# Designing a minibinder for a lipocalin-like protein

The target was a lipocalin-like domain-containing protein from Cytophagales.

Target sequence: MSPHKLFWTALLIMLNVACSQSDDAVAPATEATLSADINGQSFTTGSAVSTYEKATKRLTVTGSTNTHQVGFTLVDFSGASAITLEDRLSNKSTGSYVDVKKNTMYTIQGGRTGTVTVTRFSGNVIEGTFSLKTYNSGDKTEVVVSNGQFKMPVENL

Starting binder: DEEEIEKIFEEGQKILDKLLKRGYSIELVFALVFQSILQLTGNDLEIALEIYNYVRETYKKSN

Here is the predicted structure of the unmutated complex.
């Protein structure tokens, strides 16, 4: 019932119109990867993105699957650097983990920390390494995120 | 503060709309929206979840 889609699409030059309907920022061409060990179990995703708001110098990184979400926010961020991830209440850079199946969030707290090393922040791409120790006071368990690596597009806000 | 909550809600909607327009999956976009809302509330999980759920409900009504 849709054999005419190919014909009409080609005839109307819909490819060109679809391309012109898009901003200059066509669908992300940069492949995204975030990987880490979650309590010793490997986790890799191509579903990852960063946002950057230059006015506030706030950078956010998120990577996710149907089971894991890992993310961090860097404050006063301006480029390649080594950053400590601090307590969730510190108003400084921090990170988190979400166990999607349990709908449970783990944060940096109770003397725990993390690190992010940004090795590239250019060309609308951010790249680096990370680790963090997180905790949930409700279930009294720790989630350790280790051997983190990321490379993903940065969407400017 | 009601004005602050409204501003954070609007920021969450702005991020949602921008990233969806860029072609990211809805699951990834909501993960990032939640993380952004959480940061904007000063990592107040209870308030962040209220705002986040309101963003989700508003999206659901529009789609």
């Amino acid at each position: 019932m849709s054999p005419h889609k190919l014909f009409w699409t080609a005839l109307l030059i819909m490819l060109n119109v679809a391309c012109s309907q898009s901003d200059d920022a066509v669908a992300p061409a940069t492949e995204a990867t975030l990987s880490a060990d979650i309590n010793g179990q490997s986790f890799t995703t191509g579903s990852a993105v960063s946002t950057y708001e230059k006015a506030t110098k706030r950078l956010t990184v998120t990577g996710s699957t149907n089971t894991h979400q890992v993310g961090f926010t860097l404050v006063d961020f301006s480029g390649a650097s080594a950053i400590t991830l601090e307590d969730r209440l510190s108003n400084k850079s921090t990170g988190s983990y979400v166990d999607v199946k349990k709908n449970t969030m783990y944060t940096i707290q109770g003397g725990r920390t993390g690190t992010v090393t940004v090795t590239r922040f250019s060309g609308n791409v951010i790249e680096g390494t990370f680790s963090l120790k997180t905790y949930n006071s409700g279930d009294k368990t720790e989630v350790v995120v280790s051997n983190g690596q990321f490379k993903m597009p940065v969407e400017n806000l | 503060d009601e004005e602050e909550i409204e501003k954070i809600f609007e920021e969450g909607q702005k991020i949602l709309d921008k990233l969806l327009k860029r072609g990211y999956s809805i699951e990834l976009v909501f993960a990032l929206v939640f993380q952004s809302i959480l940061q904007l509330t000063g990592n107040d999980l209870e308030i962040a979840l209220e705002i986040y759920n309101y963003v989700r409900e508003t999206y659901k009504k529009s789609n």

All structures and binding effects described here were predicted by computation, not measured in a laboratory.

## The strand face and its rim

The first design was p.Glu11His + p.Leu32His. Binder Glu11, in helix 1, sat near the like-charged target Glu53, while Leu32, in helix 2, lay against target Val49, Thr51, Thr60 and Thr62. The thing to know is that the pair greatly strengthened the predicted interaction, and this became the parent sequence. In a shifted pose, His32 kept those neighbours, added target Ser50 and Val61, and hydrogen-bonded to Thr51 and Thr62. A polar ring probably suited these hydroxyl-rich strands, though relief of charge repulsion at position 11 may also have helped.

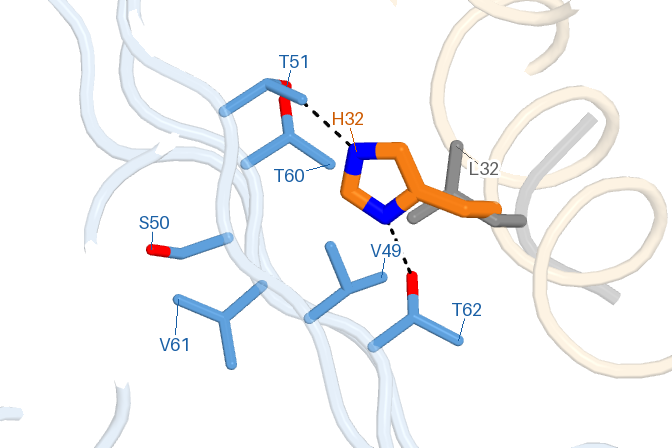
The p.Leu32His substitution beside target Thr51, Thr60 and Thr62, with the old side chain gray, the new one orange and target residues blue. The close-ups each come from a single predicted structure, whose polar contacts are dashed; the description keeps to bonds found in a majority of the models.

Next came p.Lys18Ser + p.Arg56His + p.Tyr59Val. Binder Lys18 had hydrogen-bonded to the backbone of target Asn156; in helix 3, Arg56 grazed target Phe7 and Tyr59 had no steady partner. Against the parent sequence, the predicted hold was far looser. The binder moved, Ser18 only brushed target Leu157, and His56 bonded to target Asn103. These contacts did not readily explain so large a loss.

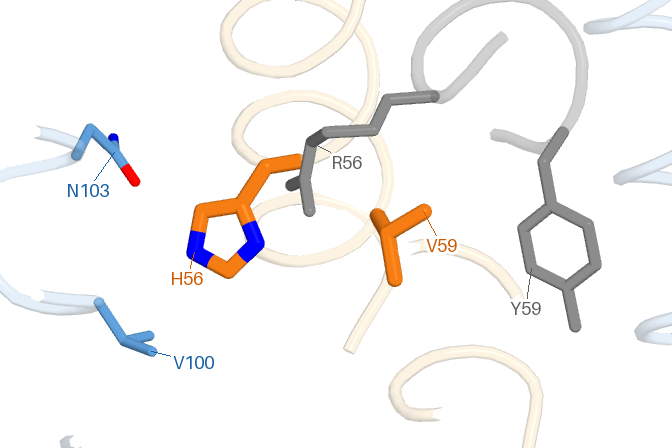
The p.Arg56His + p.Tyr59Val substitutions near target Val100 and Asn103, with the old binder laid onto the new pose.

In p.Leu19Arg + p.Arg22Ala + p.Glu27Ala, binder Leu19 had nestled against target Val49, Thr51 and Glu155, Arg22 had formed a salt bridge with Glu155, and Glu27 had no lasting contact. The model showed a much weaker interface, with no reliable placement of the binder. Burying a charge and deleting a salt bridge could each have contributed.

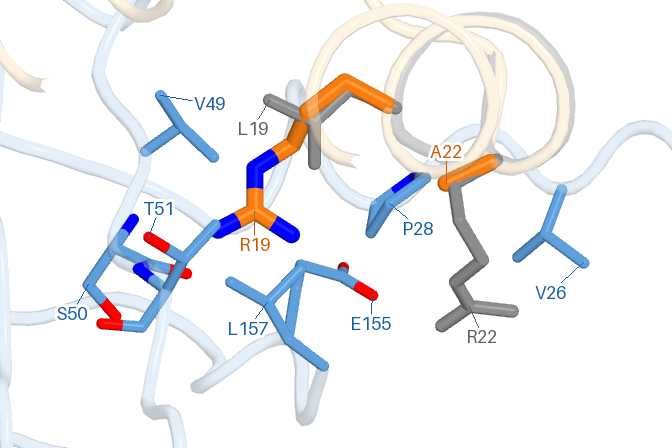
The p.Leu19Arg + p.Arg22Ala substitutions laid onto the earlier pose, near target Val49, Thr51 and Glu155.

## Helix 3 and the edges of the site

The design p.Tyr52Phe + p.Arg56Leu replaced a binder tyrosine without steady contacts and the arginine that grazed target Phe7. It left the predicted interaction essentially alone and was not kept. In an altered pose, Phe52 met target Trp8 and Leu56 met target Leu11, but this hydrophobic N-terminal stretch apparently offered little.

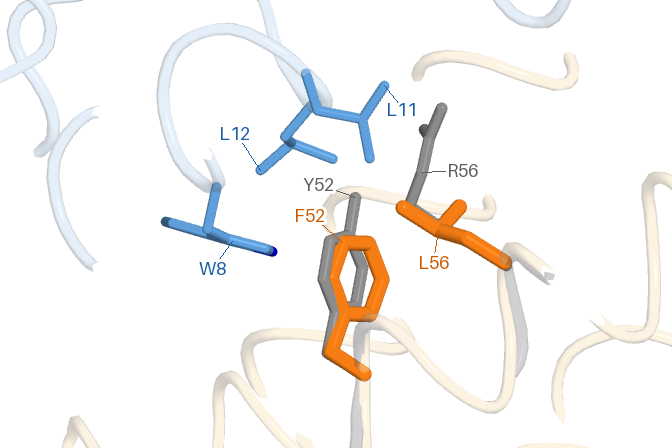
The p.Tyr52Phe + p.Arg56Leu substitutions near target Trp8 and Leu11, with the old binder laid onto the new pose.

With p.Lys18Arg + p.Phe30Leu + p.Gln39Gly, the binder changed its link to the target Asn156 backbone, the unengaged Phe30, and Gln39, which rested on target Thr73. The computed hold was looser than that of the parent sequence. Arg18 leaned on target Leu157 without the hydrogen bond, and Gly39 scarcely reached target Arg58. Glycine may have cost both contact and helix stability.

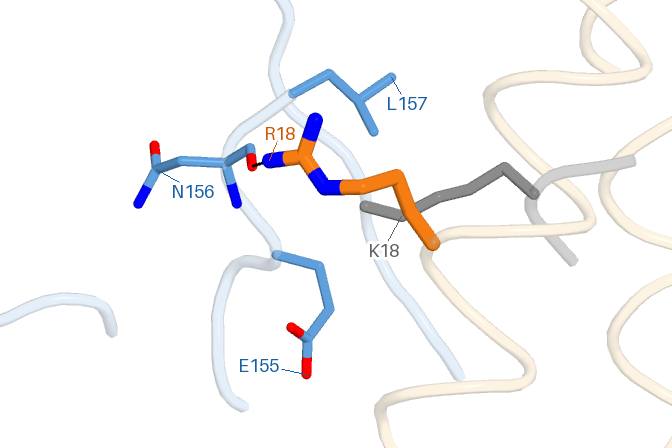
The p.Lys18Arg substitution beside target Glu155, Asn156 and Leu157.

The pair p.Leu19Val + p.Arg22Glu returned to the binder residues covering target Val49 and pairing with target Glu155. The model weakened the interface severely and could not settle on a pose. Glutamate would be expected to repel Glu155, and valine might leave a gap.

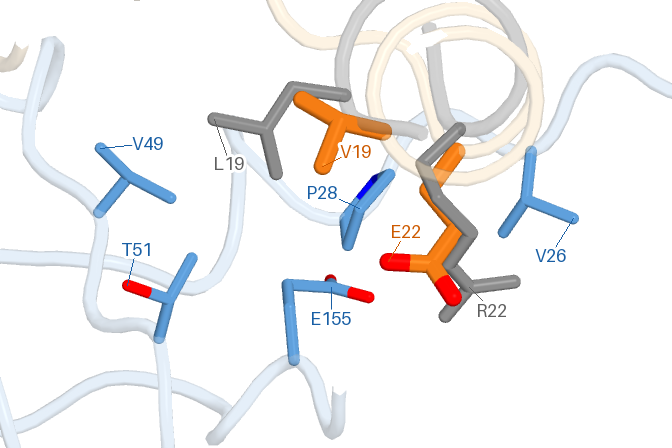
The p.Leu19Val + p.Arg22Glu substitutions laid onto the earlier pose, near target Val49, Thr51 and Glu155.

Then p.Phe30Tyr + p.Arg56Val replaced the binder's unengaged phenylalanine and the arginine skimming target Phe7. The predicted interaction was about the same, so the parent sequence stayed. Tyr30 found target Val17 as the pose moved, and Val56 had no steady partner, suggesting that both positions were peripheral.

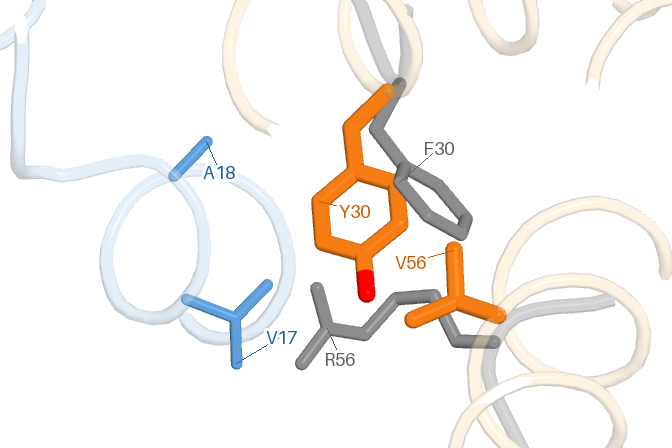
The p.Phe30Tyr + p.Arg56Val substitutions near target Val17 and Ala18, with the old binder laid onto the new pose.

## Helix 2 and its flanking loops

The next design was p.Phe34Trp + p.Gln35Asn + p.Leu45Ala. Binder Phe34 and Leu45 had both touched target Met105, while Gln35 lay against target Thr62 and Gly71 and bonded to Ser96. The predicted hold was firmer, and this became the parent sequence. Trp34 kept Met105 and bonded to target Ser96, Asn35 bonded to target Thr62, Ser96 and, through a backbone interaction, Thr73, and Ala45 just grazed target Thr107. The pose shifted, linking binder His11 and Ser36 to target Arg58, and binder Lys14 to target Glu53. The richer polar network was a plausible cause, though no single substitution could be credited.

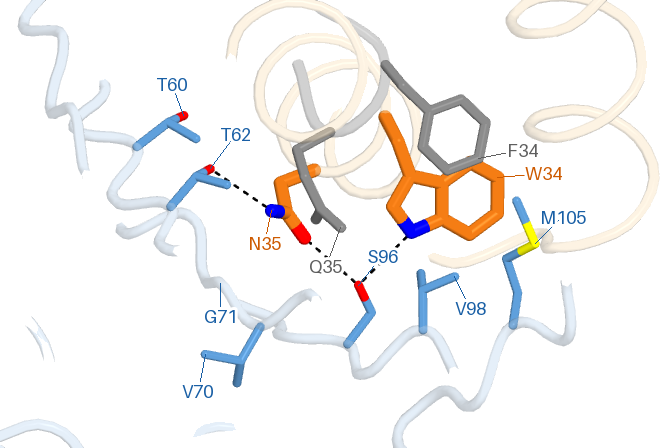
The p.Phe34Trp + p.Gln35Asn substitutions near target Thr62, Gly71, Ser96 and Met105.

In p.Leu40Ile + p.Leu49Lys, the binder's leucines had touched target Arg58 and Met105, respectively. The model left the interface about as strong, and neither was adopted. Ile40 still met Arg58, and Lys49 bonded to the target Asn103 backbone, perhaps offsetting the lost bond between binder Trp34 and target Ser96.

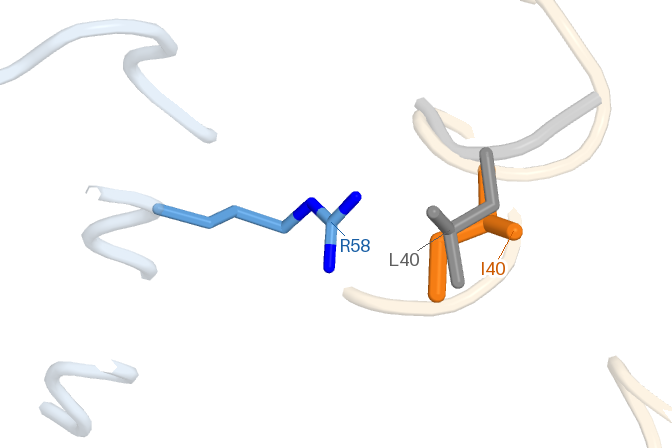
The p.Leu40Ile substitution beside target Arg58.

The design p.Tyr24Ile + p.Asn35Val + p.Asn43Leu altered the Asn35 network and both binder loops. Tyr24 had covered target Pro28 and Val49 and bonded to Glu155, while Asn43 touched target Thr94 and bonded to the Ile108 backbone. The predicted interaction weakened sharply. Ile24 kept only Val49, Val35 lay on target Thr60, Gly71 and Phe72 without hydrogen bonds, and Leu43 moved to target Leu6 and Arg88. Nonpolar side chains probably left the target's polar groups unsatisfied.

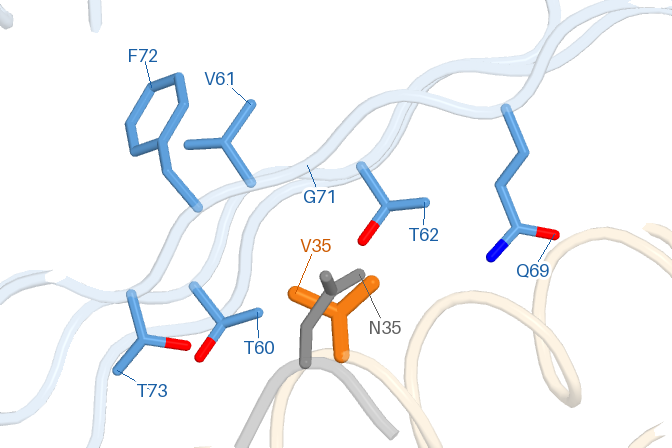
The p.Asn35Val substitution near target Thr60, Thr62, Gly71 and Phe72.

Next, p.Tyr24Lys + p.Trp34Tyr + p.Ser36Val changed binder residues that bonded to target Glu155, Ser96 and Arg58, respectively. The computed hold was neither firmer nor looser, and the parent sequence stood. Lys24 formed a salt bridge with Glu155, Tyr34 lay against target Ser96 and Met105, and Val36 touched target Thr60. The new charge pair may have compensated for lost hydrogen bonds.

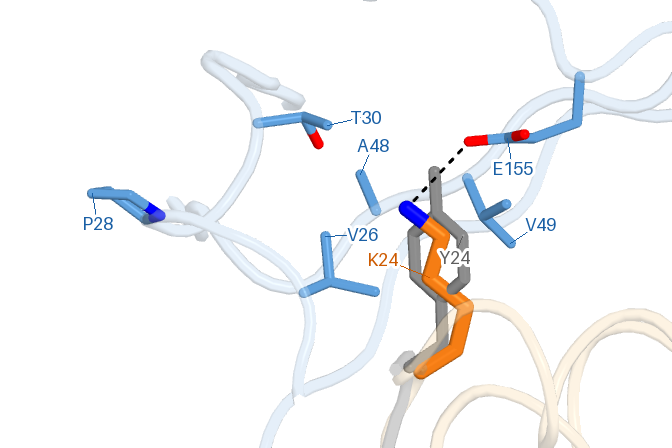
The p.Tyr24Lys substitution near target Pro28, Val49 and Glu155.

In p.Leu19Phe + p.Tyr24Lys + p.Leu38Met, binder Leu19 and Tyr24 had shared target Val49 and Glu155, and Leu38 had rested on target Thr94 and Thr107. The model gave a weaker interface. Phe19 kept leucine's partners, but the pose shifted, Lys24 made no salt bridge, and Met38 moved to target Met105. The loss could have come from methionine or from crowding between binder positions 19 and 24.

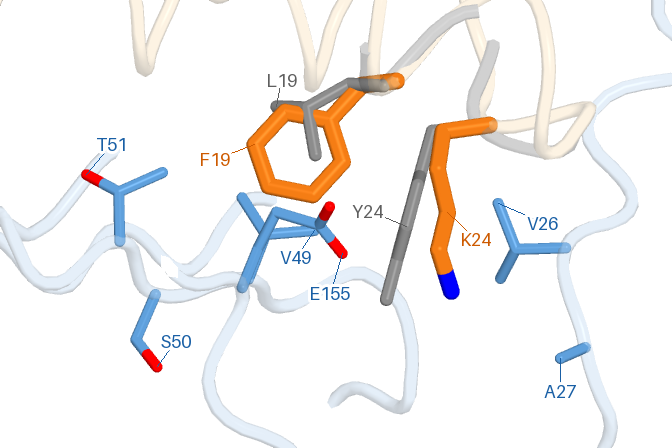
The p.Leu19Phe + p.Tyr24Lys substitutions near target Val49, Thr51 and Glu155, with the old binder laid onto the new pose.

The combination p.Tyr24Lys + p.Trp34Phe + p.Ser36Val revisited the binder's bonds to target Glu155, Ser96 and Arg58. It left the predicted interaction much as it was and was not carried forward. Lys24 again paired with Glu155, while Phe34 touched only target Met105. Matching the Tyr34 version suggested that a ring sufficed here without a hydrogen-bond donor.

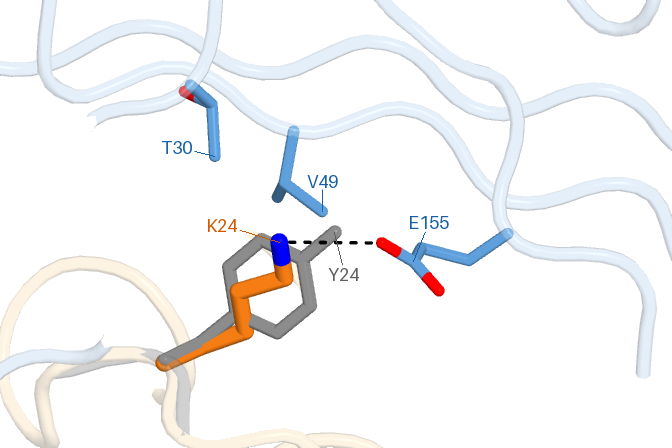
The p.Tyr24Lys substitution near target Thr30, Val49 and Glu155, with the old binder laid onto the new pose.

Then came p.Ser25Thr + p.Gln39Asn + p.Leu40Val. Binder Ser25 had no steady contact and Leu40 touched target Arg58, while Gln39 spanned target Thr73, Val75 and Thr94 and bonded to Arg58 and the Lys92 backbone. The predicted hold was far looser than that of the parent sequence. Asn39 retained only Arg58 and Thr73, and Val40 lost contact. Both shorter side chains probably lacked the necessary reach.

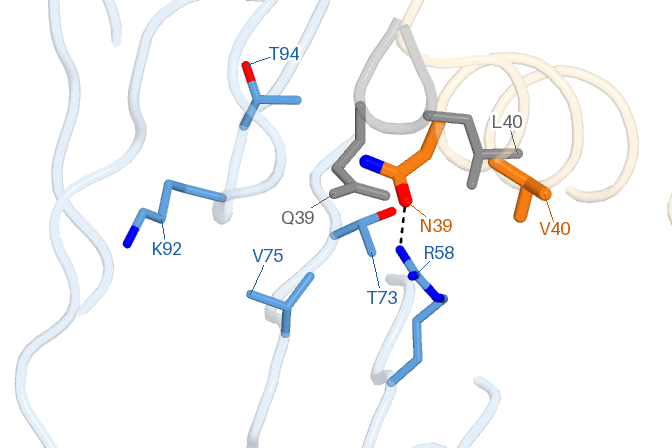
The p.Gln39Asn + p.Leu40Val substitutions near target Arg58, Thr73, Val75, Lys92 and Thr94.

## Helix 1 and the loops

With p.His11Tyr + p.Leu19Phe, the binder changed a histidine bonded to target Arg58 and the leucine against target Val49, Thr51 and Glu155. The modelled interface stayed about as strong, and the parent sequence was retained. Tyr11 bonded to target Glu53 and Arg58, and Phe19 also reached target Leu157. Losing the salt bridge from binder Lys14 to target Glu53 may have offset these gains.

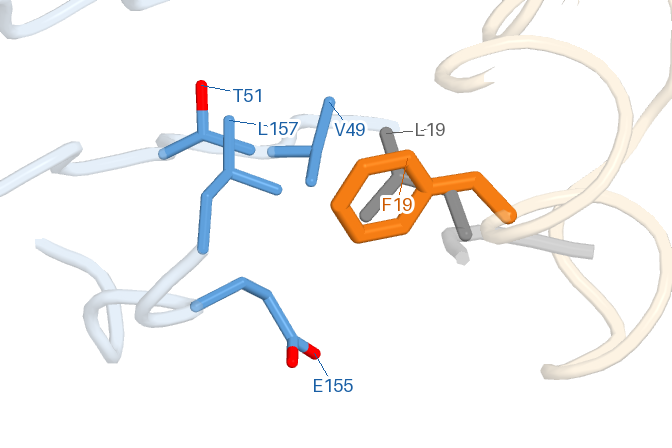
The p.Leu19Phe substitution among target Val49, Thr51, Glu155 and Leu157.

The design p.His11Asn + p.Leu19Trp replaced those same binder residues, beside target Arg58 and Val49. It greatly weakened the predicted interaction. The binder shifted, with Asn11 brushing target Asn16 and Trp19 meeting target Cys19 and Val49 but neither Thr51 nor Glu155. Tryptophan may have been too bulky, or asparagine too short.

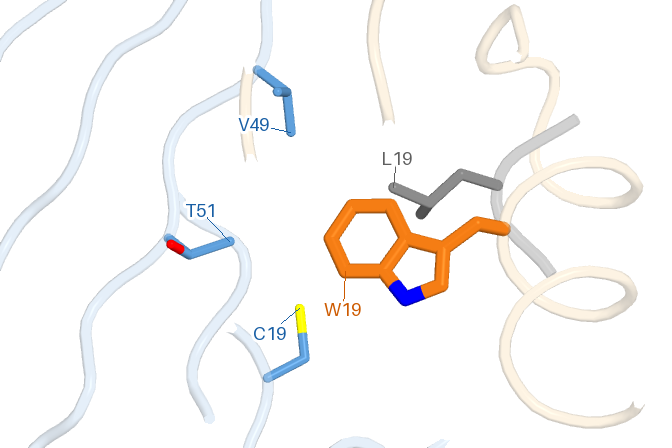
The p.Leu19Trp substitution near target Cys19, Val49 and Thr51, with the old binder laid onto the new pose.

In p.Tyr24Lys + p.Ser25Pro + p.Asn43Gly, binder Tyr24 had bonded to target Glu155, Ser25 had no steady partner, and Asn43 had met target Thr94 and Ile108. The computed hold was about equal to that of the parent sequence, which stayed. Lys24 paired with Glu155, while Pro25 and Gly43 made no lasting contacts, suggesting that the Asn43 contacts were dispensable.

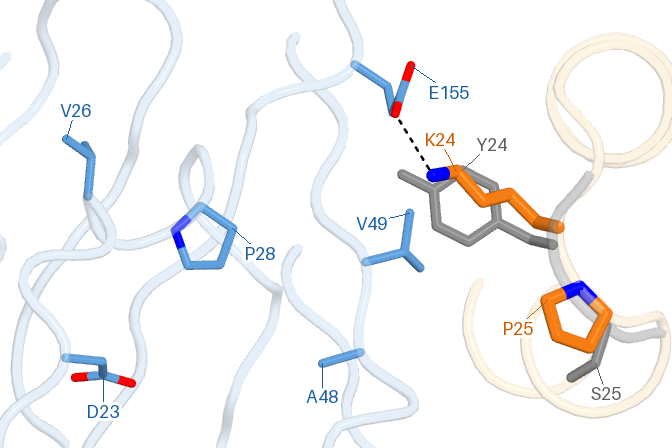
The p.Tyr24Lys + p.Ser25Pro substitutions near target Pro28, Val49 and Glu155.

## What this target wants

The best design carried p.Glu11His + p.Leu32His + p.Phe34Trp + p.Gln35Asn + p.Leu45Ala, and had a confidently modelled interface predicted to be far stronger than the starting one.

Final binder: DEEEIEKIFEHGQKILDKLLKRGYSIELVFAHVWNSILQLTGNDAEIALEIYNYVRETYKKSN

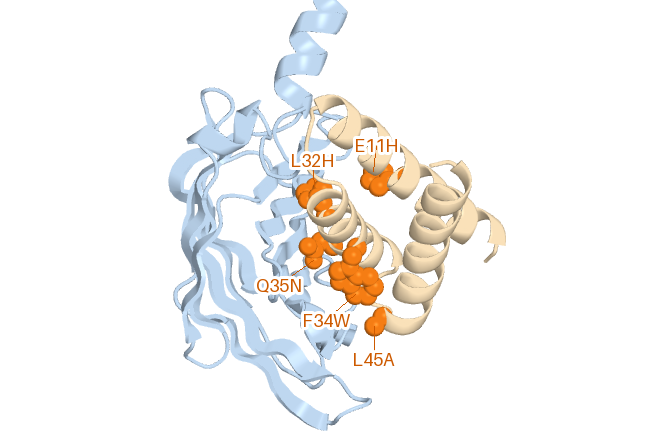
The final complex, with the target pale blue, the binder pale orange and side chains that differ from the start as orange spheres.

Although substitutions were always tested in groups, the predictions favored a helix 2 that met the target's hydroxyl-rich strands with polar side chains: His32 at target Thr51 and Thr62, Asn35 at target Thr62 and Ser96, and a full-length Gln39 reaching target Arg58 and Lys92. They also favored an aromatic ring at binder position 34 against target Met105, and leucine or isoleucine at 40.

At the rim, they favored binder Leu19 over target Val49, with phenylalanine sometimes tolerated; Arg22 and either tyrosine or lysine at 24 facing target Glu155; and histidine or tyrosine at 11. Keeping binder Lys18 and Leu38 looked prudent.

The predictions argued against acidic residues facing target Glu53 or Glu155, arginine, valine or tryptophan at binder position 19, a nonpolar residue at 35, and shortening at 39. New contacts with the target's N-terminal stretch brought no predicted gain.